# Designing a minibinder for a DUF2695 protein

Our target is a DUF2695 domain-containing protein from Agrococcus.

Here is its sequence: MEDPAAAPIVAEAEAHIGELLALWLTPRPGECLPCFLHRSVEAFGCQNDLRFASRYRDLVAPRATRLRERLEACGGYCDCEALMNVFEPARHLWTPAYEEERPGGGAVCSDAEPPERMPPCGGVRRASTRPCGNWYALRRLYSGRLRRRRW

And here is the binder we start from: SRAEREAALGRLYRKLGREIFLRWLRDVRGAEEAESGADFLRRLRRAIRRAAGESEEIADRLFAVIASFQPGSPEFWRRLMR

A model of the two together, with the target as the first chain:
Amino acid sequence: MEDPAAAPIVAEAEAHIGELLALWLTPRPGECLPCFLHRSVEAFGCQNDLRFASRYRDLVAPRATRLRERLEACGGYCDCEALMNVFEPARHLWTPAYEEERPGGGAVCSDAEPPERMPPCGGVRRASTRPCGNWYALRRLYSGRLRRRRW
Amino acid sequence: SRAEREAALGRLYRKLGREIFLRWLRDVRGAEEAESGADFLRRLRRAIRRAAGESEEIADRLFAVIASFQPGSPEFWRRLMR
Repeated sequence: MEDPAAAPIVAEAEAHIGELLALWLTPRPGECLPCFLHRSVEAFGCQNDLRFASRYRDLVAPRATRLRERLEACGGYCDCEALMNVFEPARHLWTPAYEEERPGGGAVCSDAEPPERMPPCGGVRRASTRPCGNWYALRRLYSGRLRRRRW
Repeated sequence: SRAEREAALGRLYRKLGREIFLRWLRDVRGAEEAESGADFLRRLRRAIRRAAGESEEIADRLFAVIASFQPGSPEFWRRLMR
């Protein structure tokens, strides 16, 4: 009749598939928005929309119903623009600007550069849309109202 | 919910049989070794095709079960797995 081994096999499958999918597709506990965006864009690329930011809002911060509008108002119309225009790696992570002397008697100047890799997420409280300590965000992302309909 | 996902997996187990279900599960577990997000998705698609063979019905059910682990927009998953 019923295979008696089915229930434990099915239970194990449910647990394992859930863990596997969460590894790639779900914000981790305490993971901040820009950390999730950064690893998701690195893993899957940007598709010219805010699909990963919207996923973060849906799964982590469902009460932040204006998140997409706020990102767009700050110049983030897709996930990669959000990472470039709305968030910025915190300054302590940048390679500082410097000047070096050449053997031939000139100087080579280097501007400060953003980090090539971000450190692990520093953590945020539940349901937060704020960055962890690895990022700065435009102040107006979290303050004030979006422009209301005129007239 | 967990109960609904287990029920769906149980129906697939009965439909596919033990050996095909376990092979599918091993293929899905193999996606842990993916080197990139694209590789991860490719491995999941391959696991579905190998278990379903020519049956579009079984492929759809396998896709639906995996998709049920992703709460939120079904459109997100569908577009990602294209």

Every structure and outcome we discuss comes from a computer prediction, with nothing measured in the lab.

## Design 1

We begin by changing the binder's arginine 29 to threonine. In helix 2, this arginine forms a salt bridge with target Glu12 and rests against His16.

The variant is a far poorer predicted binder, so the starting design remains our reference. The model cannot place the variant reliably, perhaps because a short, neutral side chain cannot replace arginine's reach and charge.

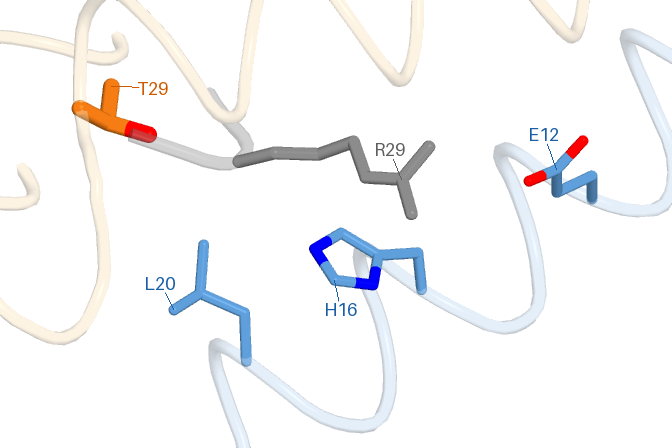
Arginine 29 (gray) to threonine (orange), with target Glu12, His16 and Leu20 in blue. In every panel, a dashed line is a polar contact in that particular model; some don't hold up in repeat predictions, and the text doesn't count them.

## Design 2

Next, in helix 5, we change arginine 79 to glutamate. The arginine pairs with target Asp49 and also lies near the positively charged Arg51.

This design is predicted to bind better and becomes the reference. Glu79 makes no consistent contact with the target, so the benefit may come from removing the repulsion with Arg51.

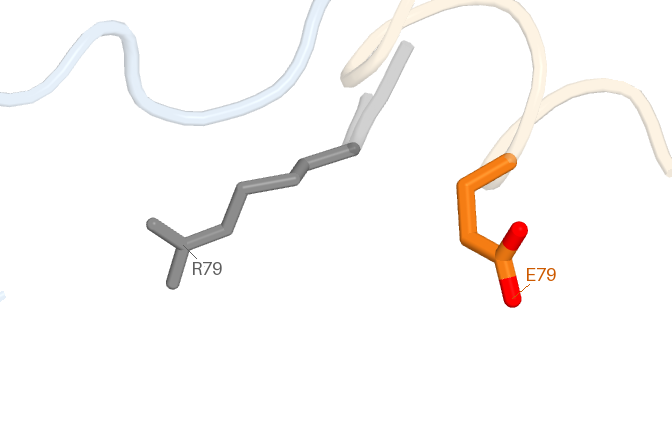
Arginine 79 to glutamate, with no target residue near enough to draw.

## Design 3

Now take arginine 29 to tyrosine. In our updated reference, the arginine still meets target His16, but without the salt bridge.

By the model, binding is much less likely, and no dependable pose emerges. A rigid aromatic ring is apparently no substitute for the flexible, charged arginine.

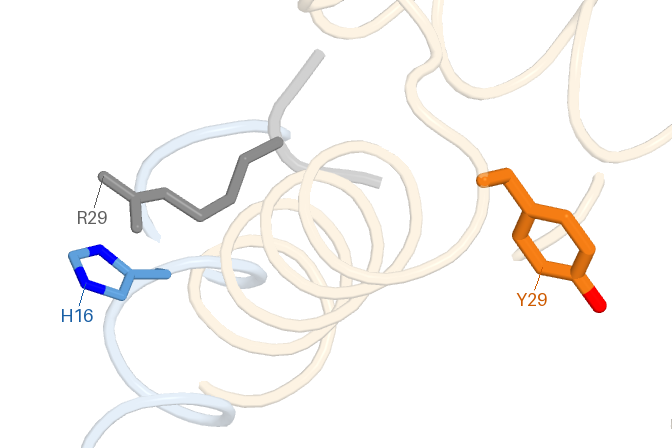
Arginine 29 to tyrosine, beside target His16.

## Design 4

Here two mutations come together: arginine 29 to isoleucine and, in a loop, serine 73 to glutamine. The arginine leans on target His16, while the serine just grazes Gln47.

The pair is predicted to bind far worse. Ile29 keeps the His16 contact and Gln73 skims target Arg55, but the binder shifts position. Touching His16 seems insufficient, though we cannot assign the loss to either mutation.

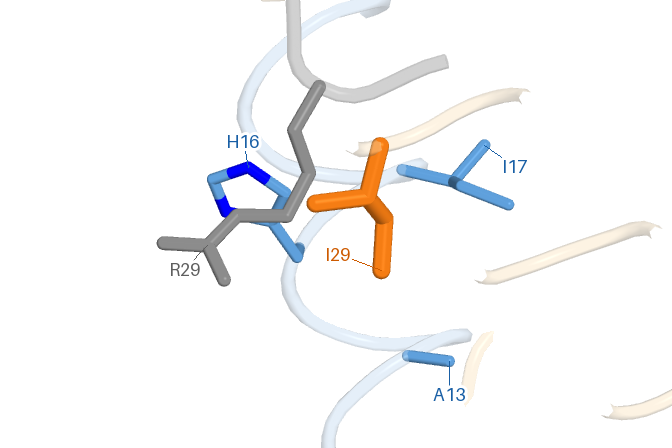
Arginine 29 to isoleucine, with target Ala13, His16 and Ile17.

## Design 5

We change arginine 18 to lysine in helix 2, and glutamine 70 to asparagine in a loop. The arginine brushes target Ala5 and Ile9; the glutamine lies against Phe44.

The result is a poorer predicted binder. Lys18 keeps those light contacts and also brushes target Asp3, while Asn70 hydrogen bonds to target Arg55. Binder Leu25 loses its contact with target Ile17, and that lost packing may outweigh the new bond.

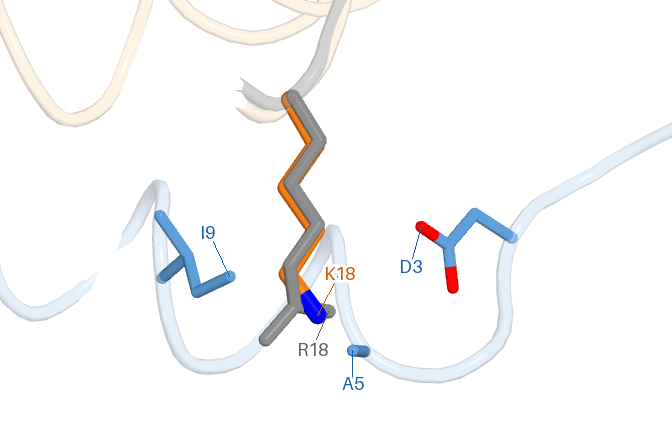
Arginine 18 to lysine, with target Asp3, Ala5 and Ile9.

## Design 6

Consider leucine 9 to lysine in helix 1, together with alanine 34 to serine in a loop. The leucine sits against target Ala13 and Glu14, and the alanine against Trp24.

This one is far less likely to bind, according to the model, which finds no convincing placement. Both mutations put polar groups where nonpolar side chains met the target, so either could be responsible.

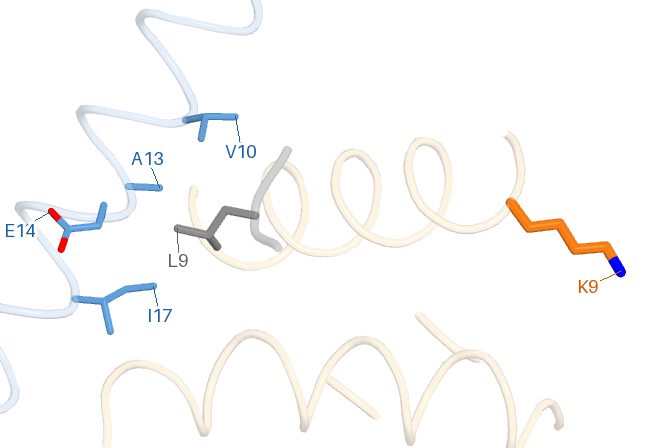
Leucine 9 to lysine, with target Val10, Ala13, Glu14 and Ile17.

## Design 7

Now we change leucine 9 to isoleucine and, in helix 5, glutamate 75 to glutamine. The leucine, remember, touches target Ala13 and Glu14; the glutamate has no regular partner.

We get a better predicted binder, and both mutations enter the reference. Ile9 lies against target Val10 and Glu14, while Gln75 still lacks a partner. Isoleucine may fit this target helix more snugly, or shedding a negative charge may help; we cannot separate the two.

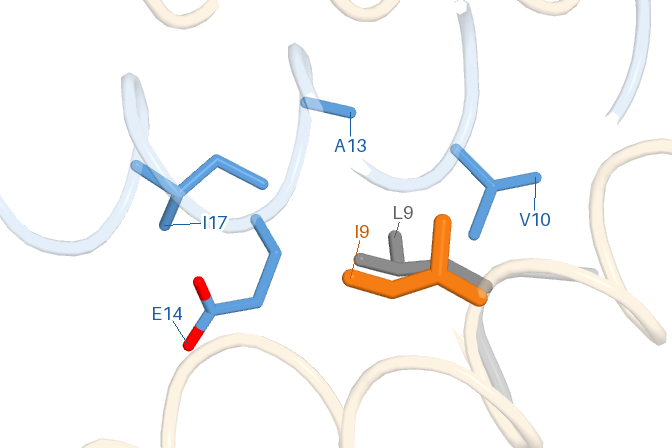
Leucine 9 to isoleucine, with target Val10, Ala13, Glu14 and Ile17.

## Design 8

Back in helix 2, we take leucine 22 to alanine. The leucine makes only glancing contact with target Ile9.

Predicted binding is worse. Ala22 has no lasting target contact, and binder Phe40 loses touch with target Ala43. Perhaps even a peripheral leucine helps seat the rest of the interface.

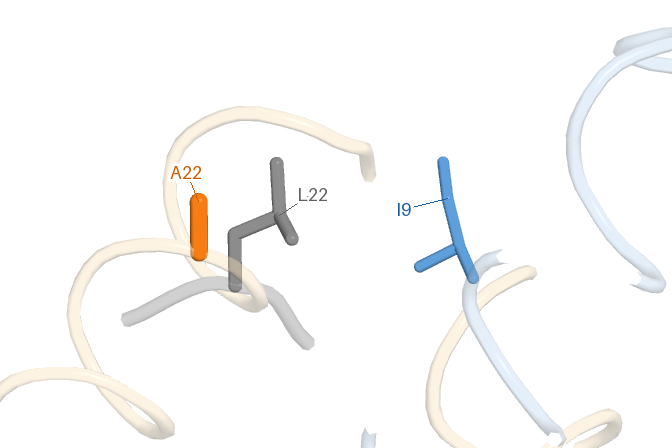
Leucine 22 to alanine, beside target Ile9.

## Design 9

What about arginine 18 to isoleucine? In the current reference, this arginine forms a salt bridge with target Asp3.

The model rates the variant a much poorer binder and gives no trustworthy pose. A plausible reason is that uncharged isoleucine cannot pair with the aspartate.

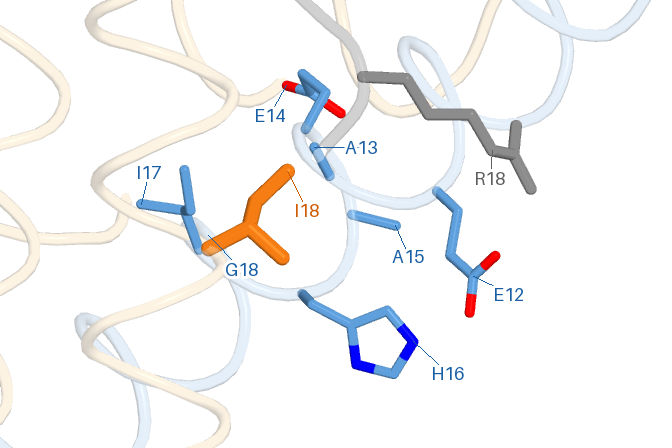
Arginine 18 to isoleucine, with the target stretch from Glu12 to Gly18.

## Design 10

In helix 1, we change tyrosine 13 to asparagine. The tyrosine lies across target Asp3, Ala6 and Ile9, and hydrogen bonds to Asp3.

This design is predicted to bind far worse. Asn13 holds no stable contact, and the salt bridge from binder Arg18 to Asp3 disappears too. Asparagine can form hydrogen bonds, but probably lacks the length and ring surface needed here.

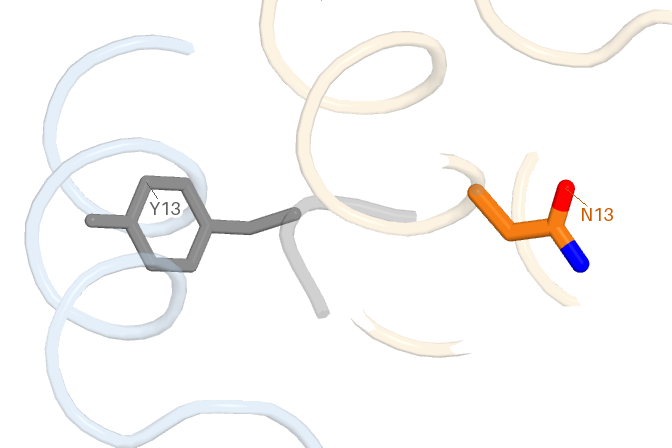
Tyrosine 13 to asparagine, with no target residue close enough to show.

## Design 11

Next comes glutamate 32 to methionine, in helix 2. The glutamate only just reaches target Leu20.

By the model, binding becomes much less likely. Yet Met32 nestles against target Leu20, Leu21 and Trp24, and other contacts appear, including a backbone hydrogen bond between binder Ala34 and target Arg28. Meanwhile, binder Arg29 moves from target His16 to Leu20, and binder Glu6 and Phe40 lose target Val10 and Leu20, respectively. The new packing may come at the expense of a better overall arrangement.

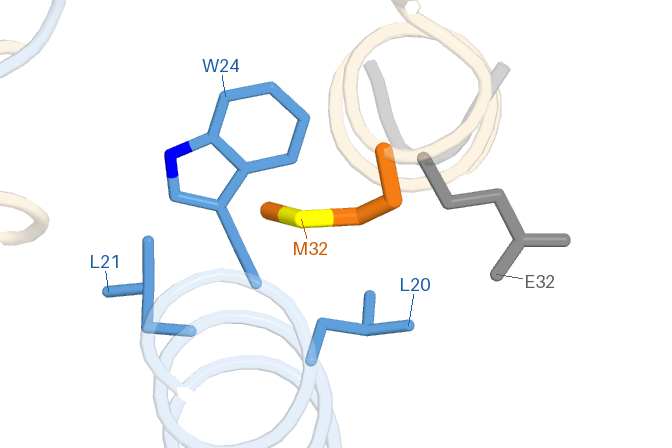
Glutamate 32 to methionine, with target Leu20, Leu21 and Trp24.

## Design 12

In the loop before helix 5, we change serine 73 to leucine. The serine currently has no consistent target contact.

This is a better predicted binder, and we adopt it as the reference. Leu73 settles among target Leu25, Phe44, Gln47 and Phe52, probably helping by covering this largely hydrophobic patch. Its binder neighbors join in: Gln70 meets target Leu25, Gln75 meets Gly45, and Gly72 makes a backbone hydrogen bond to Arg51.

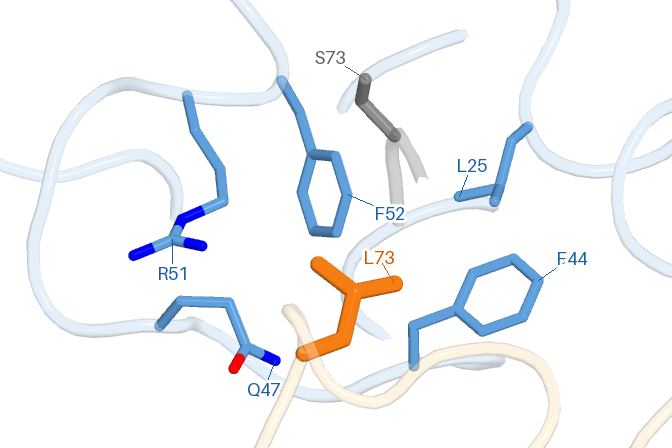
Serine 73 to leucine, with target Leu25, Phe44, Gln47, Arg51 and Phe52.

## Design 13

In the same loop, we take glutamine 70 to lysine. The glutamine rests on target Leu25.

Predicted binding is about the same, so the reference keeps glutamine. Lys70 touches target Leu21 as well as Leu25, suggesting that either side chain's carbon stem can serve here.

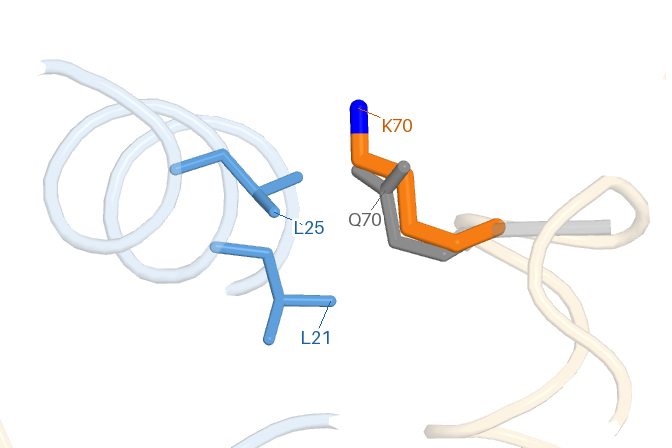
Glutamine 70 to lysine, with target Leu21 and Leu25.

## Design 14

Now we change arginine 29 to histidine. The arginine's partner is still target His16.

The variant is predicted to bind much worse, and its placement is uncertain. Histidine is shorter and mostly neutral, which fits the idea that this position depends on length, positive charge or both.

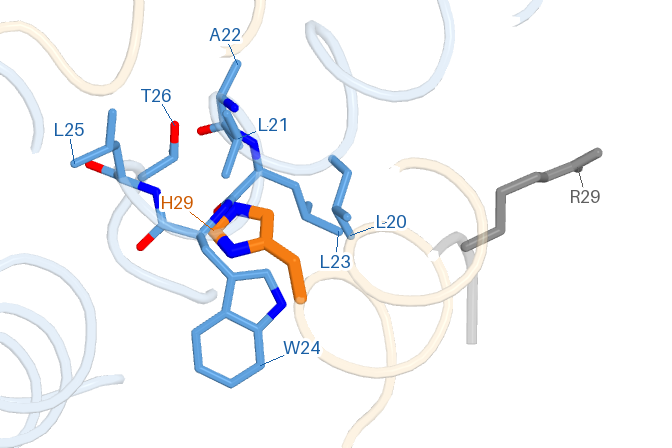
Arginine 29 to histidine, with the target stretch from Leu20 to Thr26.

## Design 15

Over in helix 3, we change leucine 44 to phenylalanine. This leucine lightly touches target Leu20.

We get a far poorer predicted binder, without a reliable pose. So faint a contact does not explain the loss; the larger ring might disturb the binder's own packing.

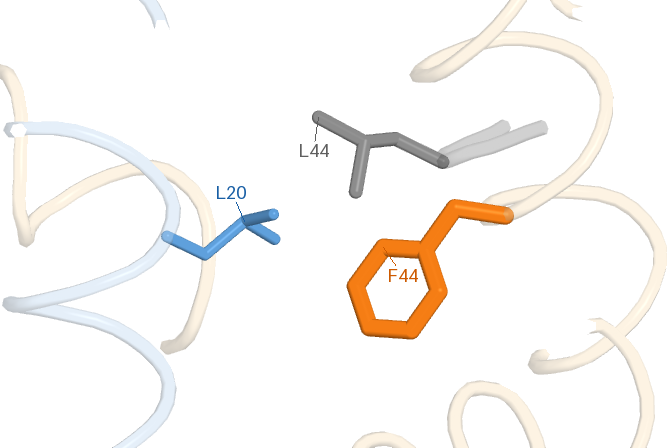
Leucine 44 to phenylalanine, beside target Leu20.

## Design 16

Take leucine 73 to aspartate. This loop leucine contacts target Leu25, Phe44, Gln47 and Phe52.

The model makes binding far less likely. Asp73 merely grazes Gln47, binder Gly72 loses its bond to target Arg51, and binder Gln75 lets go of Gly45 and Cys46. A short, charged side chain presumably suits this oily patch poorly.

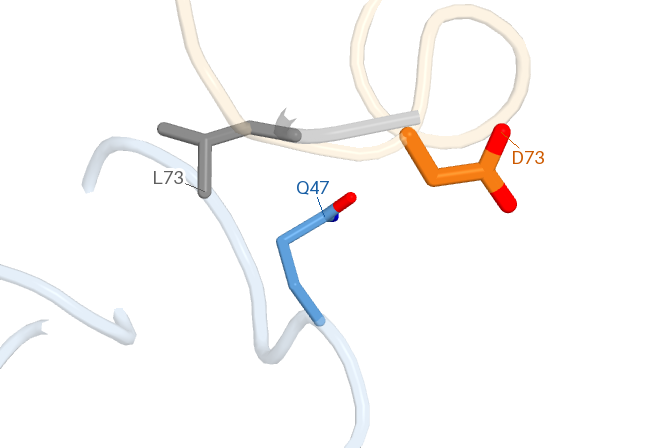
Leucine 73 to aspartate, beside target Gln47.

## Design 17

We combine glycine 37 to lysine with leucine 44 to glutamate, both in helix 3. The glycine's backbone hydrogen bonds to target Glu42, and the leucine skims Leu20.

This combination is predicted to bind far worse, and the model cannot settle on a pose. Lysine might crowd the backbone's close approach, or glutamate might upset nonpolar packing; we cannot tell which.

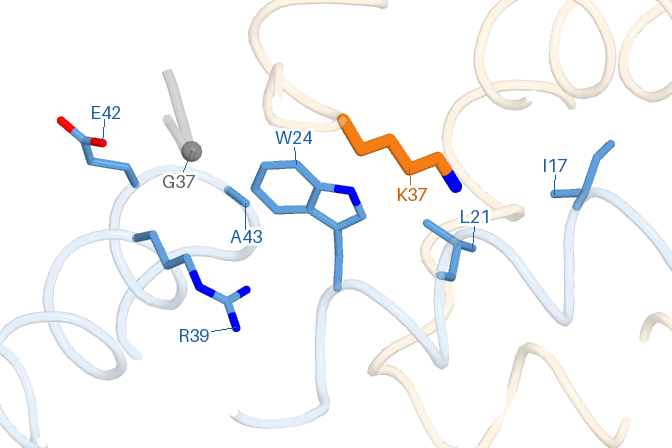
Glycine 37 to lysine, with target residues including Trp24, Arg39, Glu42 and Ala43.

## What this target wants

Our best is design 12, a far better predicted binder than the start. It carries leucine 9 to isoleucine, serine 73 to leucine, glutamate 75 to glutamine and arginine 79 to glutamate.

Here is its sequence: SRAEREAAIGRLYRKLGREIFLRWLRDVRGAEEAESGADFLRRLRRAIRRAAGESEEIADRLFAVIASFQPGLPQFWRELMR

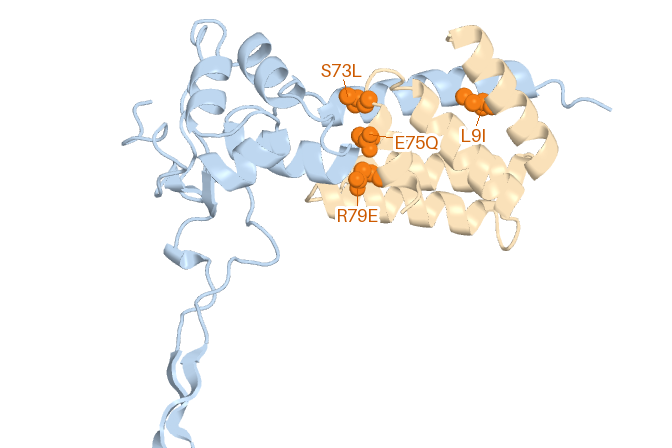
The whole final complex, with the target pale blue, the binder pale orange and the changed side chains as orange spheres.

The predictions favor nonpolar side chains over the target's hydrophobic surface, most clearly binder Leu73 against target Leu25, Phe44 and Phe52. Binder Phe21, Trp24, Leu25, Phe40, Phe69 and Phe76 also carry the modelled interface, though none is varied here. Position 9 appears to suit a branched, nonpolar residue.

They also favor particular polar partners: binder Tyr13 and Arg18 at target Asp3, and binder Arg29 beside His16. The best design retains salt bridges from binder Arg2 and Arg5 to target Glu14, and backbone bonds from binder Gly37 and Ala38 to Glu42. Position 79 does better with glutamate than arginine, while position 70 accepts glutamine or lysine.

Finally, the predictions argue against shortening Tyr13, Arg18 or Leu22, replacing Arg29 or Leu44, putting aspartate at 73, or putting methionine at 32. Added hydrophobic contact seems to pay when it preserves the interface already there.